# Substitutions in a nanobody against a helicase associated domain-containing protein

The nanobody covered a mostly helical surface, with some adjoining loops, on a helicase associated domain-containing protein from Micrococcaceae. This patch mixed arginines and other polar side chains with aliphatic and aromatic ones. All structures and outcomes below came from computation, and none was measured in an assay.

Target sequence: MTSWNISRHPEWDQLLLAGITVREIAELCHRGPATIHYHLRRREHYEPGFRAKHEAAVAARNKNRPSSIWRRQATELAAFHAEHKRLPRSTGDRAERSLHHWLAAQRKEFQSGQLPAAKIMLLQDVPDWHIDPRQRELDERWSDRFEALVQYVAENGQFPRYRTYTSAKEHSLGIWLHNQRQRRTEGKLAAWRRDALDHELAGWRSYS

Starting nanobody: EVQLVESGGGLVQAGGSLRLSCVASGIISGLYSMAWYRQPPGNERDWVATIMPDGTLYADSVKGRFTVSRDNAKNTLYLQMNSLEPEDTATYYCWDYDLQIWGQGTLVTVSS

In silico complex, binder last:
């Protein structure tokens, strides 16, 4: 069960508000246009005025041309991806590390809504450029453990225990759940993770 | 990009000591709950010890001989192994409960 107030695709929302069209988002994200249209309809239903903001951003899409230095970096990134079929890592040689840090800066500007549409469109030849692959991997691993916890509670009628556990599975899930509780207490649990736990697992916050 | 790298394994005589290290690279936040496991030759991985922000847990077979600790400034997990026995011979792996990843392992051989 999901909260109707939480966007399923905050990355699409950012693209839409930057003035990137549904068709362009479909190409950029490797999805059908109908999927993006449906998302926009649902966003408008739960956030009236979202479509108008998108349309205004499309209409205001008159961006200054990116500098030659910036365009050279974008070309180097595209060449890197064409050769290696992956995004540059922080652990590579100097050239790869430079591309990694440059791309991270573009993502930061994109997440804050500061990356102009002209730059976004020049990055379109690089699949998933706007997604931090490390964060995506971490979120996927978290979601897998979350699903395992939900299944465990459904099957056993209780939360897994890490001190008095009866199986290796219970022990591992119990420690993981303990970590989520501690991160929440410290204010370090991401809001979407907290909301998922609250939604699916009544009582998960207890240290009992 | 996120990796755990174990080191410190080697050959040691029974009764000896070794200190294993596990360095976490590519993570932004500090270490939270992590574990040591070991895989004896021809066997499954067995849990050895877990360190949490608020405590430690040990398998009965290593209590009193092994100590898990960490240095959050260096993103490093340690396993101090004392009074080693031939049955402690195994490849030792570190494990991060949040990331759900293993290191590559470091071999410990205890000879009689």

Residues are numbered sequentially along each chain, rather than by an antibody scheme. In the starting design, which served as the first lead, CDR1 lay against the target helix bearing Asn179, Gln182, Arg183 and Glu186. CDR2 reached target Tyr162, Arg163, Ile175 and His178, while CDR3 spanned from target Ile175, Asn179 and Arg183 to Leu138, Arg141 and Arg145.

## 1. Y32K/S33H

The CDR1 pair Y32K/S33H was predicted to weaken binding greatly. Binder Tyr32 had rested along the target helix, hydrogen bonding to Glu186 and the Arg183 backbone, while binder Ser33 bonded to target Asn179. The variant could not be placed reliably, but a flexible, charged lysine plausibly made a poor replacement for the ring, and histidine may have crowded the helix.

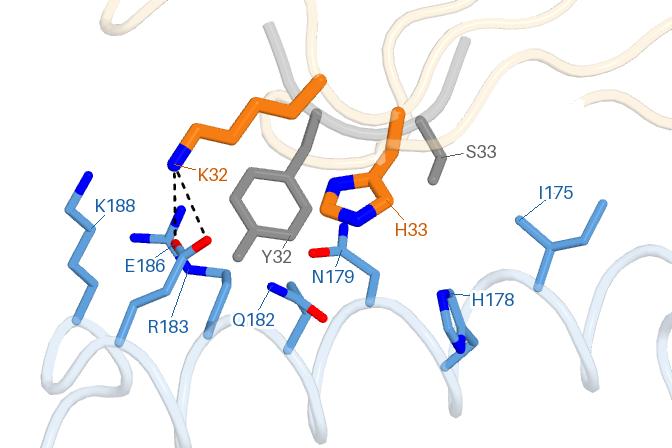
Y32K/S33H near target Asn179, Arg183 and Glu186, with old side chains in gray, new ones in orange and target residues in blue. Each close-up shows one of several predicted models, with close polar atoms joined by dashes; the text follows the consensus of the predictions, so the two can differ.

## 2. D54G/Y97F

With D54G in CDR2 and Y97F in CDR3, predicted binding diminished sharply. Binder Asp54 had hydrogen bonded to target His178, and binder Tyr97 had leaned on target Ile175. No dependable pose emerged. Losing the carboxylate, the tyrosine hydroxyl or both could have been responsible.

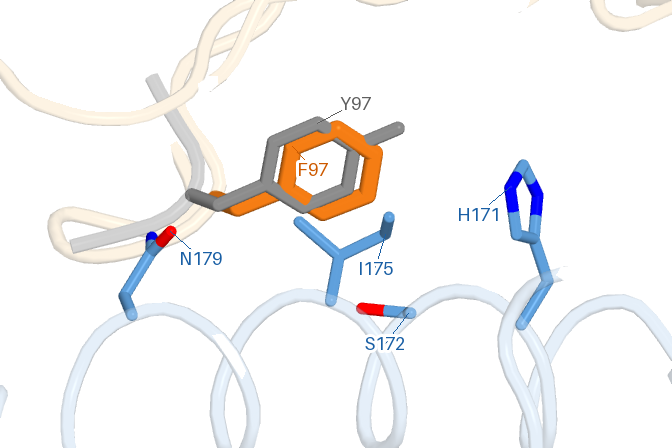
Y97F beside target His171, Ser172 and Ile175.

## 3. I28E/D98Y

I28E/D98Y was predicted to weaken binding and left the pose uncertain. Ile28 in CDR1 had no consistent partner, whereas Asp98 in CDR3 had formed a salt bridge with target Arg183 and a hydrogen bond with target Asn179. The loss of that charge pair was the likelier cause.

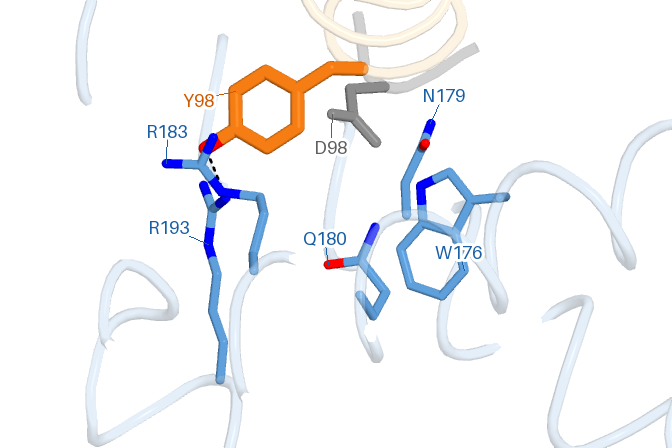
D98Y with target Asn179, Gln180 and Arg183.

## 4. Y32V/S33G

Shrinking two CDR1 side chains with Y32V/S33G was predicted to diminish binding severely. The new arrangement was unclear, but valine probably covered less of the target helix than tyrosine had, and glycine had no hydroxyl to offer target Asn179. The starting design remained the current lead.

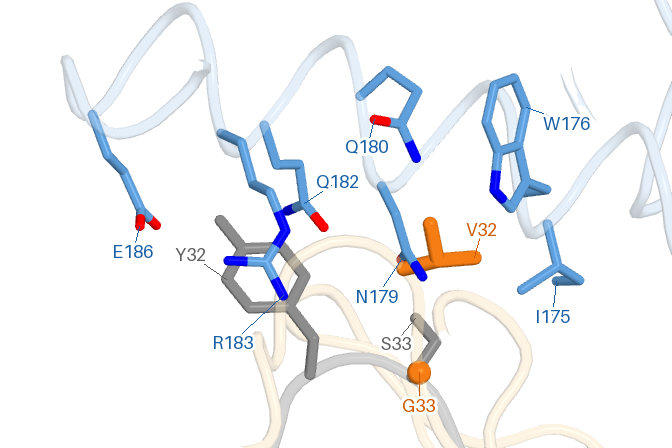
Y32V/S33G laid onto the starting pose, near target Asn179, Gln182 and Glu186.

## 5. Y32F/L57Q

Y32F/L57Q was predicted to strengthen binding, and this variant became the current lead. Binder Phe32 gave up tyrosine's hydrogen bonds but still lay against target Asn179, Gln182, Arg183 and Glu186, suggesting that the ring mattered more than the hydroxyl.

In CDR2, Leu57 had rested against target Tyr162 and Arg163. Glutamine, whose amide can both donate and accept hydrogen bonds, instead bonded to the target's Tyr162 backbone and His171. Binder Asp98 also settled against target Arg183. The new bonds may explain the gain, although neither substitution was tested alone.

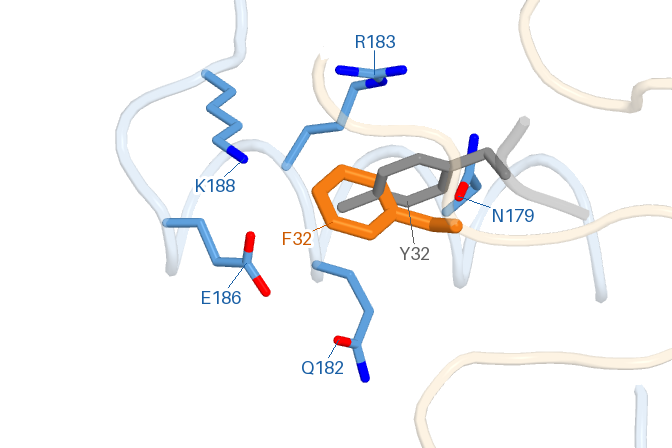
Y32F against target Asn179, Gln182, Arg183 and Glu186.

## 6. S33L/Q100T

Adding S33L/Q100T was predicted to diminish binding. In the current lead, Ser33 only grazed target Ile175 and Asn179. Leucine pressed against both, but neighboring binder Phe32 lost its packing with target Gln182, Arg183 and Glu186, perhaps displaced by the added bulk.

In CDR3, Gln100 had lain against target Arg141 and Arg145 and hydrogen bonded to the latter. The shorter threonine touched Arg145 and bonded to Arg141. New contacts from binder Ile27 to target Arg134 and from binder Tyr97 to target Ser172 apparently did not compensate.

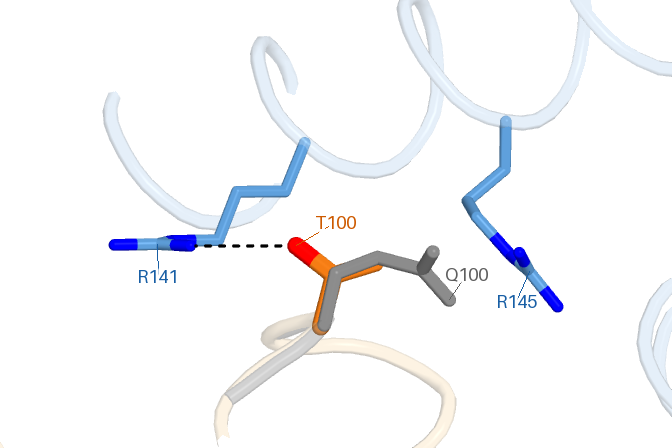
Q100T near target Arg141 and Arg145, with the old binder laid onto the new pose.

## 7. G30F/F32Y

G30F/F32Y left predicted binding essentially unchanged and was not carried forward. In CDR1, the restored Tyr32 kept the ring's contacts and regained a hydrogen bond to target Glu186. Binder Phe30 merely brushed target Arg183 and Lys188, adding little over glycine. The result was consistent with either ring suiting position 32.

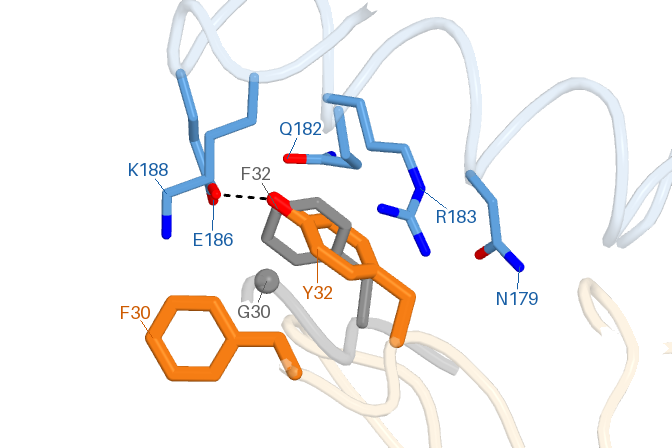
G30F/F32Y beside target Arg183, Glu186 and Lys188.

## 8. S29D/S33H

For S29D/S33H, the prediction was much weaker binding, with no trustworthy pose. Both CDR1 serines had made only light contact, Ser29 with target Arg183 and Ser33 with target Ile175 and Asn179. Together with variant 1, this suggested that histidine was too large for position 33, though the new negative charge could also have contributed.

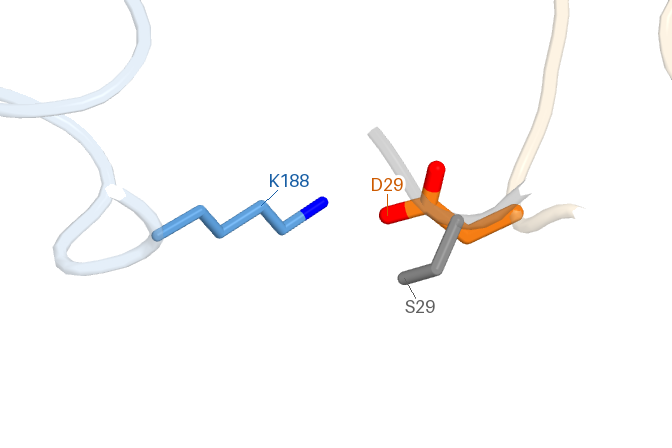
S29D laid onto the earlier design's pose, near target Lys188.

## 9. S29P/D98N

S29P/D98N was predicted to weaken binding. Binder Asp98 had held target Arg183 in a salt bridge and hydrogen bonded to target Asn179 and Gln180. Asparagine, similar in shape but neutral, scarcely touched these residues, and binder Leu99 lost contact with target Leu138. Binder Pro29 stayed peripheral, so the missing charge seemed the better explanation, although proline may also have constrained CDR1.

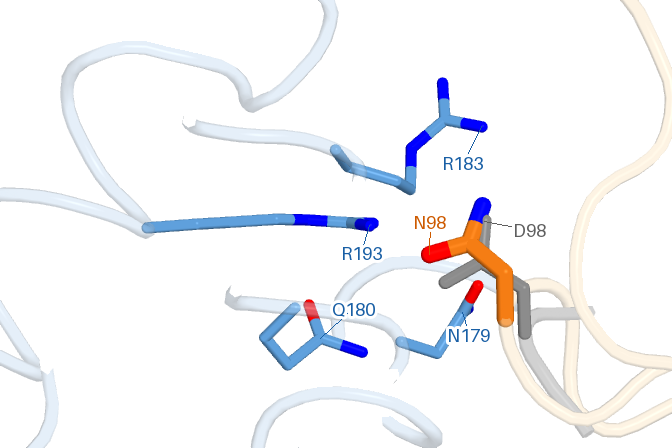
D98N facing target Asn179, Gln180 and Arg183.

## 10. G30R/Y97F

Combining G30R with Y97F was predicted to diminish binding markedly, and the nanobody's placement became uncertain. Binder Gly30 had sat near target Arg183, where another arginine might be repelled. Y97F had also featured in variant 2, hinting that the hydroxyl mattered, but the ring's contact with target Ile175 did not explain why.

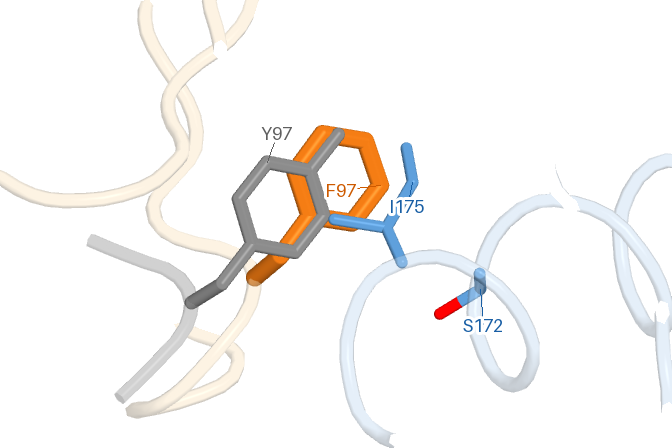
Y97F next to target Ser172 and Ile175.

## 11. F32Q/Y97P

Under F32Q/Y97P, predicted binding weakened drastically and no reliable complex was obtained. The substitutions removed the CDR1 ring that covered target Asn179, Gln182, Arg183 and Glu186, along with the CDR3 ring on target Ile175. Lost packing was the probable cost, and proline may also have distorted CDR3.

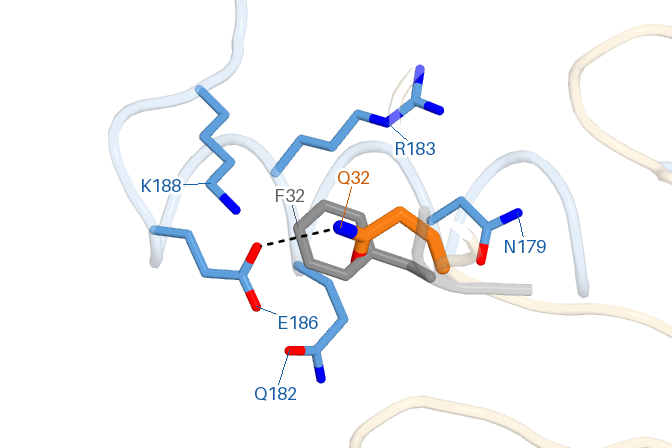
F32Q alongside target Asn179, Gln182, Arg183 and Glu186.

## 12. S33G/D98F

S33G/D98F was predicted to weaken binding greatly. Its contacts could not be assigned with confidence, but phenylalanine had no means of reproducing binder Asp98's polar bonds to target Asn179, Gln180 and Arg183. Glycine may also have loosened CDR1.

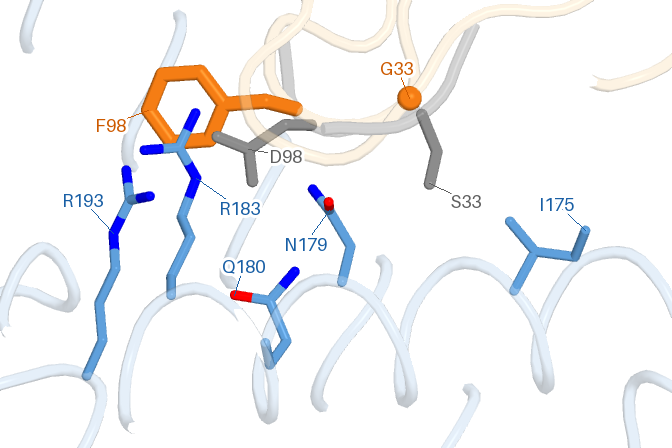
S33G/D98F laid onto the earlier design's pose, near target Ile175, Asn179 and Arg183.

## 13. Y97I/D98Y

The adjacent CDR3 substitutions Y97I/D98Y were predicted to diminish binding steeply, leaving no clear pose. The ring on target Ile175 and the charge paired with target Arg183 disappeared together. A tyrosine one position along apparently could not make up for them.

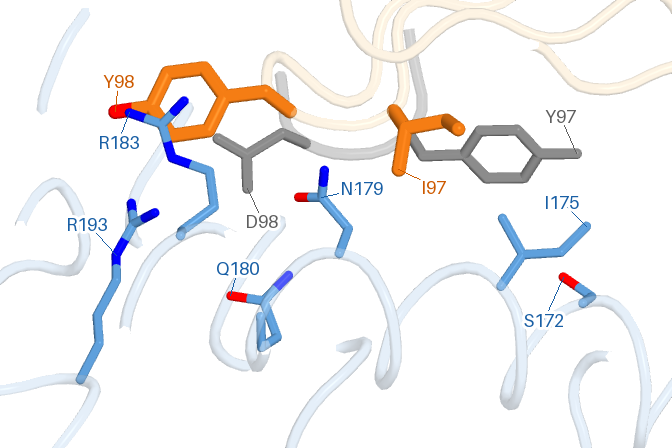
Y97I/D98Y with target Ile175, Asn179 and Arg183.

## 14. D98L/I101Y

D98L/I101Y, also in CDR3, gave far weaker predicted binding and an unresolved pose. Binder Ile101 had only skimmed target Arg141, so there was little contact to lose there. The likelier problem was a nonpolar leucine in place of the aspartate that had engaged target Arg183.

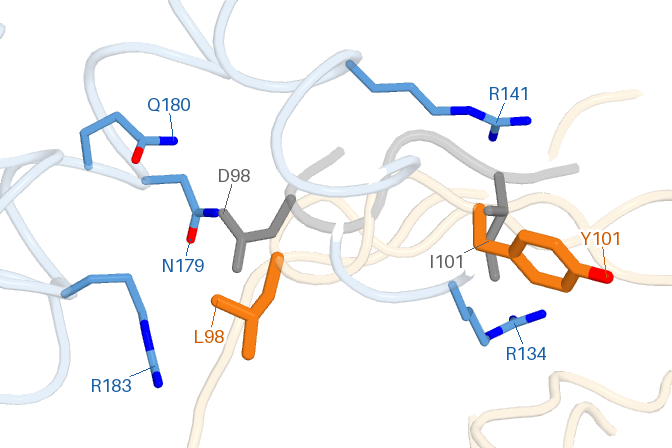
D98L/I101Y near target Arg141, Asn179 and Arg183.

## 15. S33T/P53S

S33T/P53S was predicted to boost binding greatly, making this variant the current lead. Where binder Ser33 had made glancing contact, threonine both hydrogen bonded to target Asn179 and nestled against it, plausibly because it added a methyl group while keeping the hydroxyl. In CDR2, Pro53 had hardly reached target Gln182, whereas serine formed a hydrogen bond with it.

Binder Tyr97 also gained contact with target Trp176, and binder Gln100 bonded to the target's Arg141 backbone. Binder Asp98 lost its packing against target Arg183 but kept the salt bridge. Either substitution, or both, could have driven the gain.

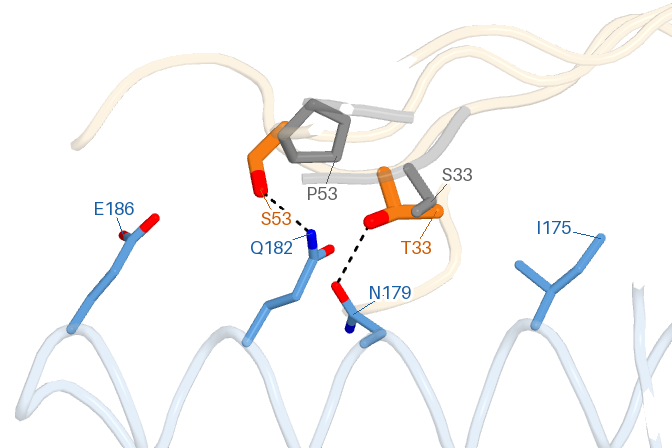
S33T/P53S beside target Ile175, Asn179 and Gln182.

## The final design

The best design was variant 15, carrying Y32F/S33T/P53S/L57Q. It was predicted to bind far more strongly than the starting nanobody, with moderate confidence in the modelled interface.

Final nanobody: EVQLVESGGGLVQAGGSLRLSCVASGIISGLFTMAWYRQPPGNERDWVATIMSDGTQYADSVKGRFTVSRDNAKNTLYLQMNSLEPEDTATYYCWDYDLQIWGQGTLVTVSS

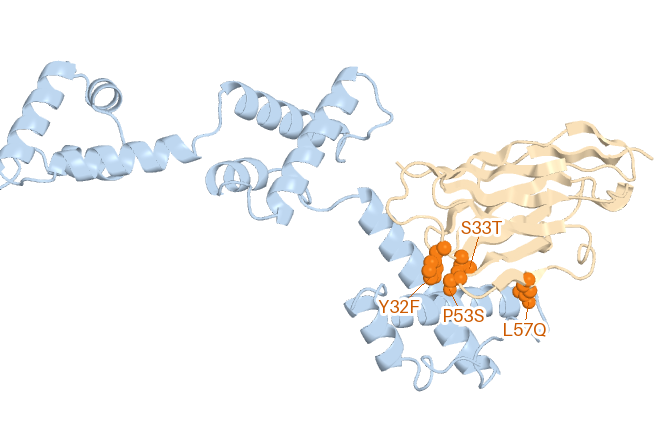
The whole final complex, with the target in pale blue, the binder in pale orange and the side chains changed by Y32F/S33T/P53S/L57Q as orange spheres.

## What the predictions favored

Because substitutions came in pairs, preferences at single positions were inferences. The predictions favored three binder anchors: an aromatic ring at 32 along the target helix from Asn179 to Glu186, tyrosine at 97 against target Ile175 and Trp176, and aspartate at 98 paired with target Arg183.

Around these, they favored neutral hydrogen-bonding side chains: threonine at 33 for target Asn179, serine at 53 for target Gln182, and glutamine at 57 for target His171 and the Tyr162 backbone. The best design also kept Asp54 on target His178 and Gln100 on target Arg141 and Arg145. Binder Trp47, Thr50, Met52 and Leu99 supplied packing but were never varied.

The changes to avoid, by these predictions, were removing the ring at 32, replacing Tyr97 even with phenylalanine, losing the negative charge at 98, and placing either glycine or a bulky side chain at 33.